# Designing a nanobody against a YueH family protein

The target is a YueH family protein from Salinicoccus.

Target sequence: MFQTTSSIEGQSMPVFIQEAHSRGTFIISLPDIHFSIEYPQSLTSEEQIETLVLHLFSMMDENQAEAVARDIVHAISRK

Starting nanobody (numbered sequentially, not by an antibody scheme): QVQLVESGGGLVQAGGSLRLSCGASGTVSSIGYNGWYRQASGKQRELVASILGPTRRRYADSVKGRFTISRDNAKNTVYLQMNSLKPEDTAVYYCKAMTIYGNIVFEYWGQGTQVTVSS

The two are predicted to dock like this:
């Protein structure tokens, strides 16, 4: 499990990134906003961004969702 | 469950046009992402165009200005309009959808349709 941060409405919040080895997925959690999602590790970085945006924009505006998604995927790619 | 069926591929001369269709059946209301991908012989599969929600579209640099992705929600169909076709566009074209159930994302692929552009 790795932790990073992302900015939402000017506030830094923790993001937890897990690998679910038995399923071949990433699990992404932002507990401060009660958000989690699981998606295949086979997704390209751009597909991961799109997947995250799709499920974040119900909770924030689309531009904020894209910024958060890019922070998450960037953190994954540095590992 | 989602099933995807591509159609509209074929042989066309350079400079011509084709329109690919991807029909979806099953639990289609959960589809929020559709993509067109292609794989030329001896190359890796690559994203050609994608559509997310009502307004968000992306294109590979090699197809910008020539290809257009669109979605008709009433027909559960995604289209790829391909204009000004070049021999380097020759590939098998695949339709992809992604759905969410609970907080888990699933991906679905069509079987592919061949596009061949002759010089």

All structures and binding effects here are computed predictions; none are measured.

## The CDR loops against the target's helix and strand

Problem 1. Is I100R predicted to be neutral for binding?

Solution. No, it is predicted to be detrimental. The binder's CDR3 residue Ile100 rests against target His55, and with arginine the complex cannot be placed reliably. A long, charged side chain probably fits poorly here. The starting design remains the current lead.

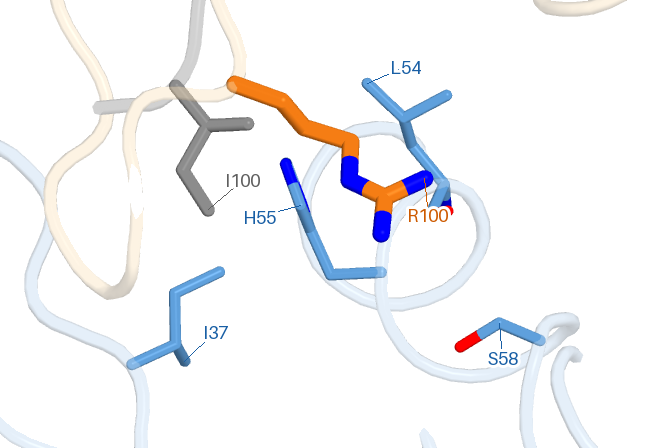
I100R overlaid on the earlier pose near target Ile37, Leu54 and His55, with the old side chain gray, the new one orange and target residues blue. In every panel, a dashed line is a polar contact in that particular model; some don't hold up in repeat predictions, and the text doesn't count them.

Problem 2. Is G32L/L52I/N103Y predicted to bind better, worse or the same as the current lead?

Solution. About the same, so it is not kept. In CDR1, Leu32 reaches target Leu54, which glycine only grazes. In CDR2, Ile52 keeps leucine's contacts with target Glu50 and Leu54. In CDR3, Tyr103 lies along the target strand at Ser36, Ile37 and Glu38, keeping the backbone bond to Glu38 but losing asparagine's hydrogen bond to Ser36. Gains and losses may cancel.

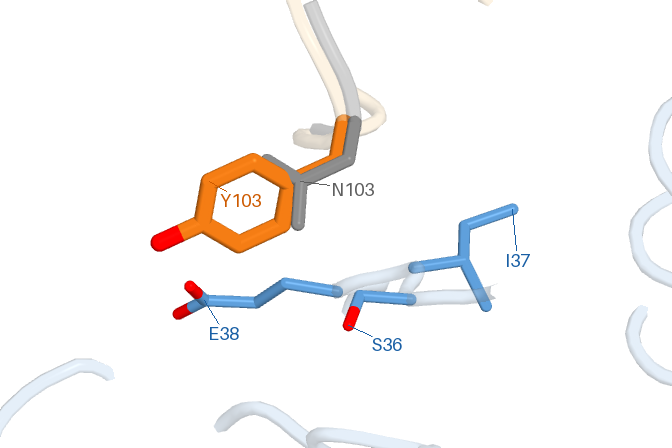
N103Y beside target Ser36, Ile37 and Glu38.

Problem 3. Rate R58W for predicted binding: helps, hurts or neutral?

Solution. It hurts and is dropped. The binder's Arg58, in CDR2, forms salt bridges with target Glu46 and Glu50. Tryptophan has no charge to offer this acidic patch, which may be why no dependable binding mode emerges.

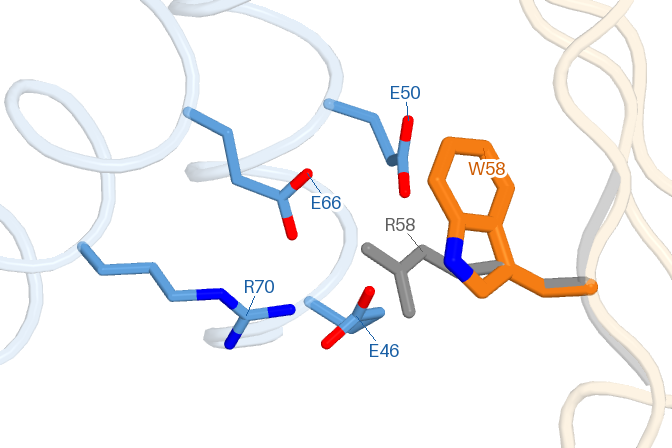
R58W overlaid on the earlier pose near target Glu46 and Glu50.

Problem 4. How would binding shift if the binder took on M98I?

Solution. It is predicted to strengthen. In CDR3, Met98 touches target Leu43, while isoleucine also reaches target Glu47. The binder's Glu107 settles against Leu43 too. A stiffer, branched hydrophobic side chain seems to fit this spot better, and M98I joins the current lead.

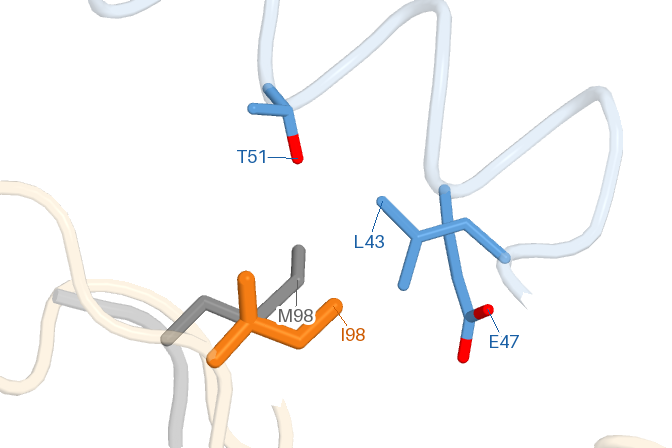
M98I among target Leu43, Glu47 and Thr51.

Problem 5. Is G32I expected to be a neutral change?

Solution. Yes, roughly neutral in the model, so the current lead stands. Ile32 meets target Leu54 more fully than glycine does, but the binder's Ile100 loses touch with that leucine. One hydrophobic contact may simply replace another.

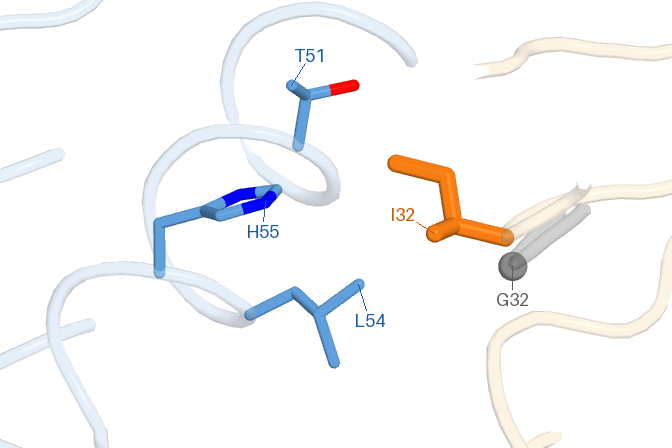
G32I near target Thr51, Leu54 and His55.

## CDR3 along the target's strand and loop

Problem 6. Does L52V/G102Y/V105Q come out better, worse or the same in predicted binding?

Solution. Far worse, with no reliable docking, and it is discarded. The binder's Val105 normally nestles among target Ile37, Tyr39, Pro40 and Thr51, a largely nonpolar site that may reject glutamine. Valine also shortens the binder's Leu52 beside target Glu50 and Leu54, while tyrosine adds bulk where Gly102 skims target His55. Any of these could be responsible.

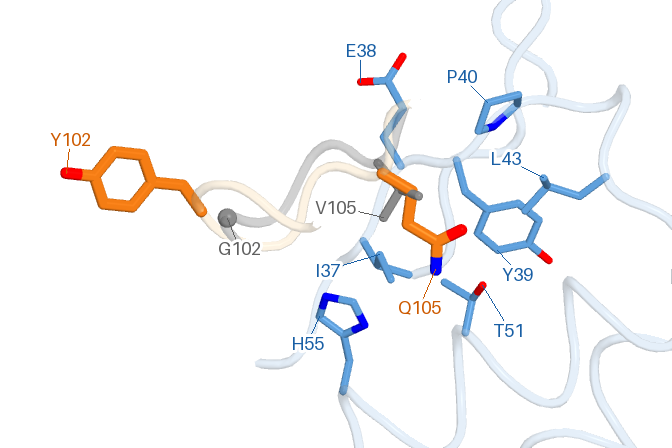
V105Q and G102Y overlaid on the earlier pose near target Ile37, Tyr39, Pro40 and His55.

Problem 7. Rate G102Y/E107Q: is it predicted to help, hurt or be neutral?

Solution. It hurts badly, leaving the pose uncertain, and is not kept. The binder's Glu107 lies against target Pro40 and Leu43 and hydrogen-bonds to Ser42. Glutamine would remove its repulsion with target Glu47, yet the pair fares poorly. G102Y recurs from the previous round, making it a suspect, though it is never tested alone.

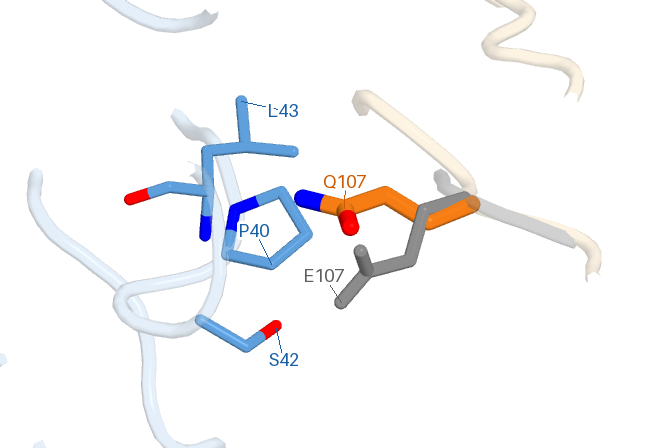
E107Q overlaid on the earlier pose near target Pro40, Ser42 and Leu43.

Problem 8. How would binding respond to V105P/E107K?

Solution. It is predicted to weaken sharply, with no trustworthy pose, so the current lead stays. The binder's Val105 makes a backbone hydrogen bond with target Glu38, and proline, lacking an amide hydrogen, could disrupt that pairing. Lys107 might complement target Glu47 but could disturb the bond to Ser42. The effects cannot be separated.

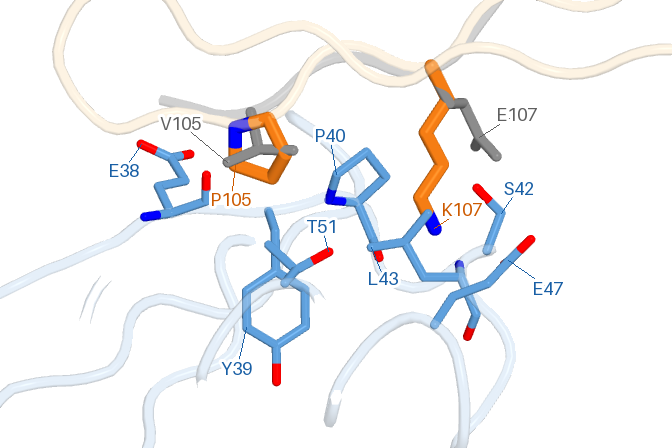
V105P and E107K overlaid on the earlier pose near target Glu38, Pro40, Ser42 and Glu47.

Problem 9. Is R58S/E107D neutral for predicted binding?

Solution. No, it is detrimental and is dropped. Ser58 gives up the salt bridges to target Glu46 and Glu50. Asp107 retains target Ser42 and Leu43 but no longer reaches Pro40. Given R58W, the missing arginine is a plausible cause, though both mutations may contribute.

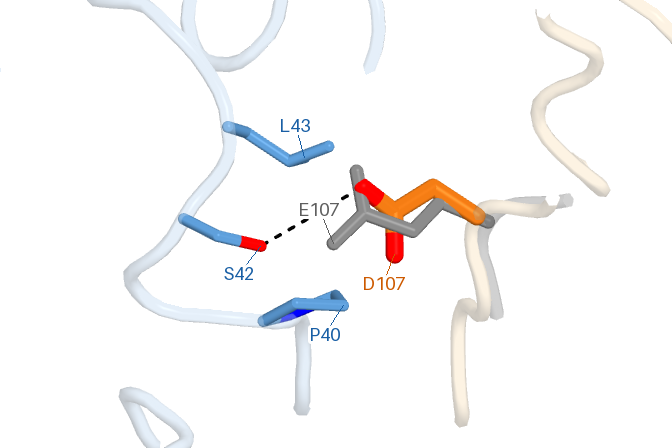
E107D beside target Pro40, Ser42 and Leu43.

## The helical face around target Glu50 and His55

Problem 10. Is G32I/L52N/F106D modelled as better, worse or the same as the current lead?

Solution. Better, and all three mutations carry forward. Asn52 trades leucine's contact with target Leu54 for hydrogen bonds to the side chain and backbone of target Glu50, while Ile32 covers Leu54. In CDR3, Asp106 only brushes target Pro40, as phenylalanine does. G32I alone is about neutral, so the gain presumably involves the other mutations or their combination.

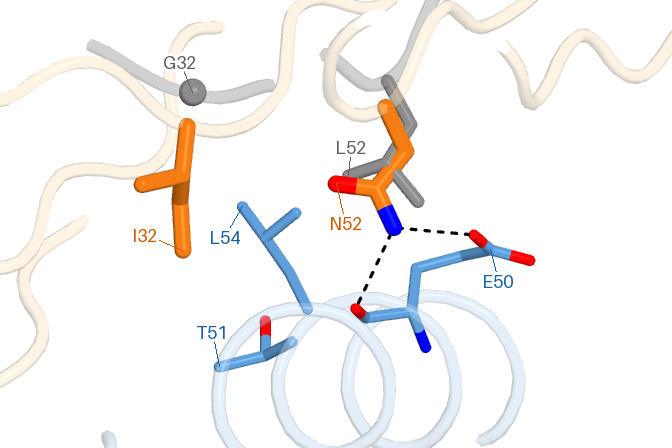
L52N and G32I near target Glu50, Thr51 and Leu54.

Problem 11. Rate the predicted effect of R58D/I104K: helps, hurts or neutral?

Solution. It hurts severely, yields no credible pose and is discarded. Asp58 would face target Glu46 and Glu50 with a like charge, probably turning attraction into repulsion. In CDR3, lysine replaces Ile104 against target Glu38; any charge pairing there fails to rescue the variant.

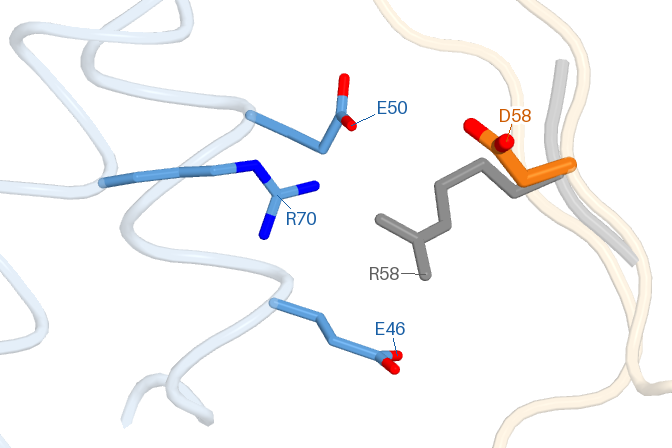
R58D overlaid on the earlier pose near target Glu46, Glu50 and Arg70.

Problem 12. How would G53L/R58P shift binding?

Solution. It is expected to weaken, so the current lead holds. The binder's Leu53, in CDR2, leans on target Leu54, which glycine hardly reaches. Pro58, however, makes no lasting contact, and the salt bridges to target Glu46 and Glu50 vanish. Their loss probably outweighs the added packing.

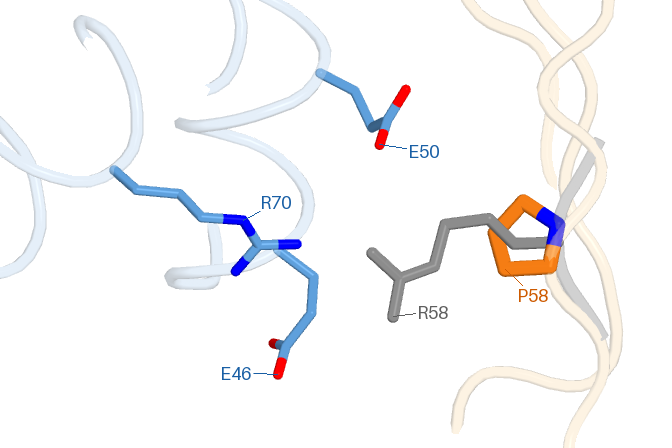
R58P near target Glu46, Glu50 and Arg70.

Problem 13. Is I100S a neutral change in the predictions?

Solution. No, it is beneficial and enters the current lead. Serine replaces isoleucine's packing against target Ile37 and His55 with a hydrogen bond to His55. The binder's Asn103 gains contact with Ile37 and bonds to the backbone of target Ser36, although its Tyr33 and Asn52 lose some hold on target Glu50. A small polar residue may let CDR3 sit closer to the strand.

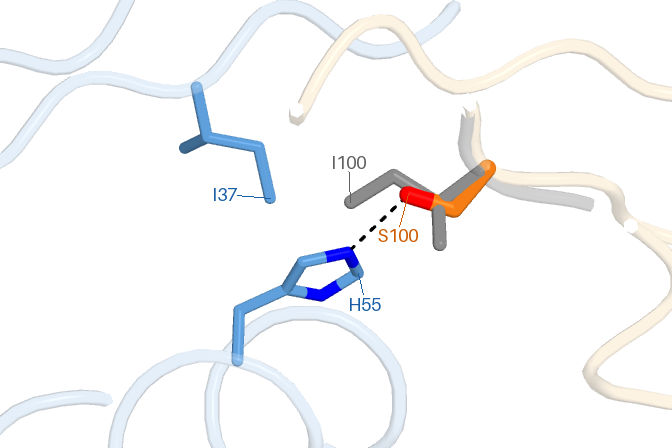
I100S beside target Ile37 and His55.

Problem 14. Is P54F/T55D predicted to bind better, worse or the same?

Solution. Better, and both mutations are kept. Neither original CDR2 residue engages the target steadily. The binder's new Phe54 lies across target Val53, Leu54 and Phe57, while Asp55 makes no lasting contact. Covering this hydrophobic patch is the likeliest explanation, though the pair is only tested together.

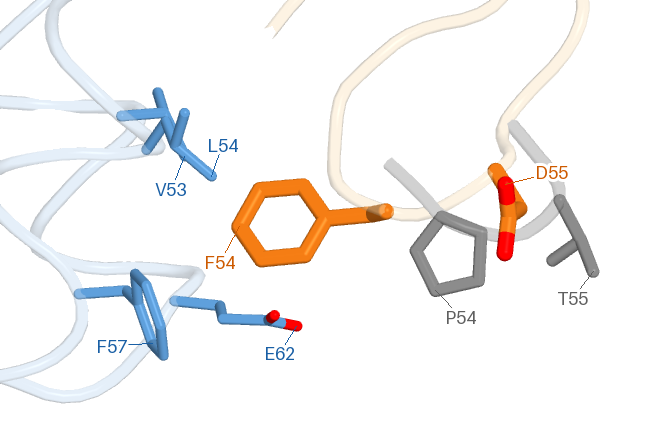
P54F and T55D near target Val53, Leu54 and Phe57, with the old binder overlaid on the new pose.

Problem 15. Rate Y33W/G102N for modelled binding: helps, hurts or neutral?

Solution. It helps, and both carry forward. In CDR1, Tyr33 touches target Glu47, whereas tryptophan rests against target Glu50. The binder's Asn52 gains contact with target Leu54 as its Phe54 loses target Val53. Asn102, like the glycine it replaces, has no stable partner. The larger ring may fit the helix better, but an effect on CDR3 shape is also possible.

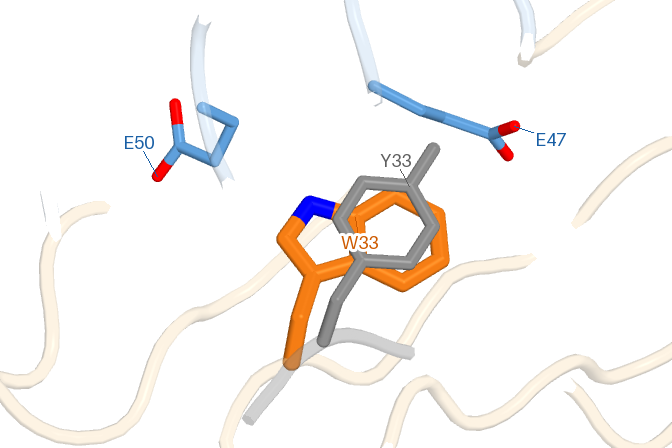
Y33W beside target Glu47 and Glu50.

## CDR3 and its surroundings

Problem 16. How would binding shift with I104Y?

Solution. It is predicted to stay about the same, and the mutation is not kept. The binder's Ile104 now only grazes target Glu38, and tyrosine lies more fully against it. Extra contact with this charged side chain apparently adds little.

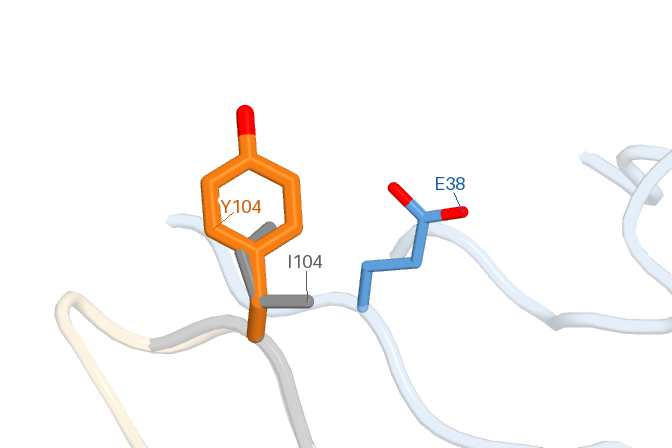
I104Y beside target Glu38.

Problem 17. Is I98T predicted to be neutral?

Solution. No, it is detrimental, so Ile98 stays. The smaller, more polar threonine scarcely reaches target Leu43 and Glu47. The binder's Trp33 and Asn52 also lose their grip on target Glu50. Together with M98I, this suggests that branching alone is insufficient and hydrophobic bulk matters too.

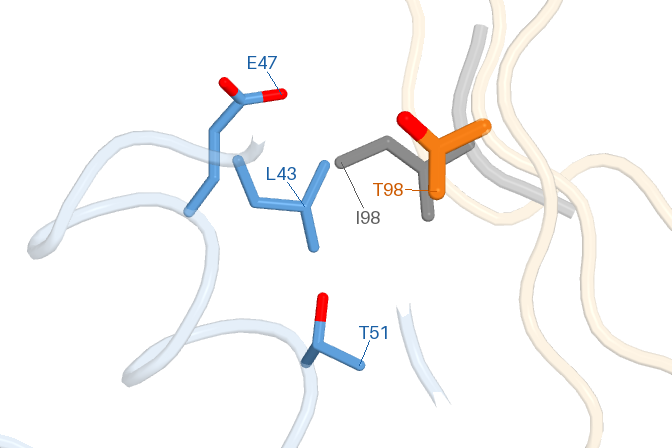
I98T among target Leu43, Glu47 and Thr51.

Problem 18. Is S100L expected to bind better, worse or the same as the current lead?

Solution. Worse, so Ser100 stays. Leucine presses against target Ile37 and His55 but cannot hydrogen-bond to the histidine. The binder's Asn103 loses Ile37 and shifts its bond from the backbone of target Ser36 to the side chain. This largely reverses round 13, supporting a preference for a small polar residue.

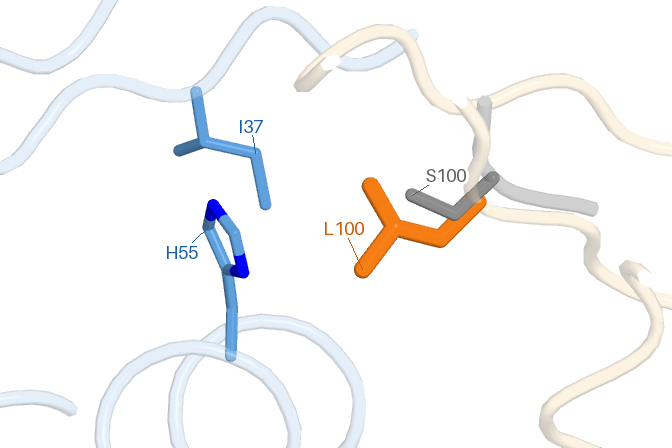
S100L beside target Ile37 and His55.

Problem 19. Rate N34T/Y101I for predicted binding: helps, hurts or neutral?

Solution. Roughly neutral, and it is not kept. Neither binder position, 34 in CDR1 or 101 in CDR3, touches the target steadily before or after, which fits the lack of change.

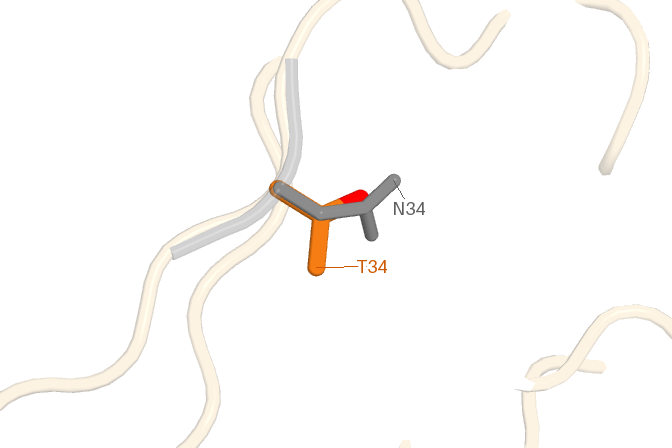
N34T, with no target residue close enough to draw.

## What the target wants from a binder

The best design is the lead from round 15, carrying G32I/Y33W/L52N/P54F/T55D/M98I/I100S/G102N/F106D. It is predicted to bind far better than the start, with a confidently modelled interface.

Final sequence: QVQLVESGGGLVQAGGSLRLSCGASGTVSSIIWNGWYRQASGKQRELVASINGFDRRRYADSVKGRFTISRDNAKNTVYLQMNSLKPEDTAVYYCKAITSYNNIVDEYWGQGTQVTVSS

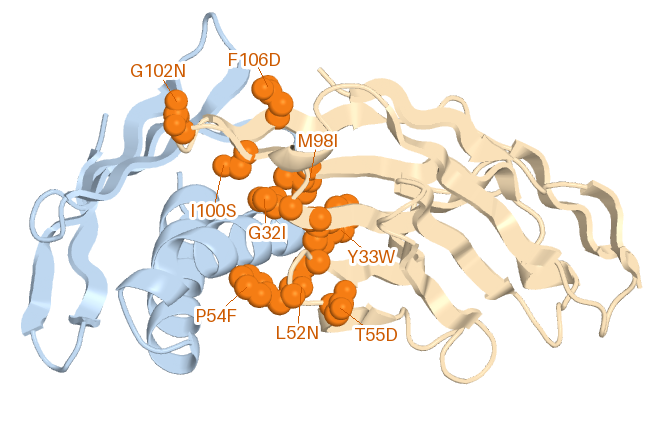
The final complex, with the target pale blue, the binder pale orange and side chains that differ from the start as orange spheres.

On the target's acidic helical surface, the predictions favor positive charges and hydrogen-bond donors. The binder's Arg58 and Asn52 engage target Glu50, with Trp33 alongside. Its Lys96 and framework Tyr37 meet target Glu47, and its Arg56 pairs with target Glu62, though these three are never varied.

Hydrophobic side chains are favored at binder Ile98, against target Leu43, and apparently at binder Phe54, over target Leu54 and Phe57, with binder Ile32 also covering Leu54. Beside target His55, a small hydrogen-bonding serine at binder position 100 is preferred.

Along the strand, the favored designs keep backbone bonds from binder Asn103 and Val105 to target Glu38, with the valine tucked among target Ile37, Tyr39, Pro40 and Thr51. Binder Glu107 holds target Ser42 in the adjoining loop.

The predictions argue against replacing the binder's Arg58, putting threonine at 98 or placing large side chains at 100. Tyrosine at 102 and substitutions at 105 or 107 also warrant caution, although they are tested only in combinations. Added contact alone, as with G32I or I104Y, does not ensure better predicted binding.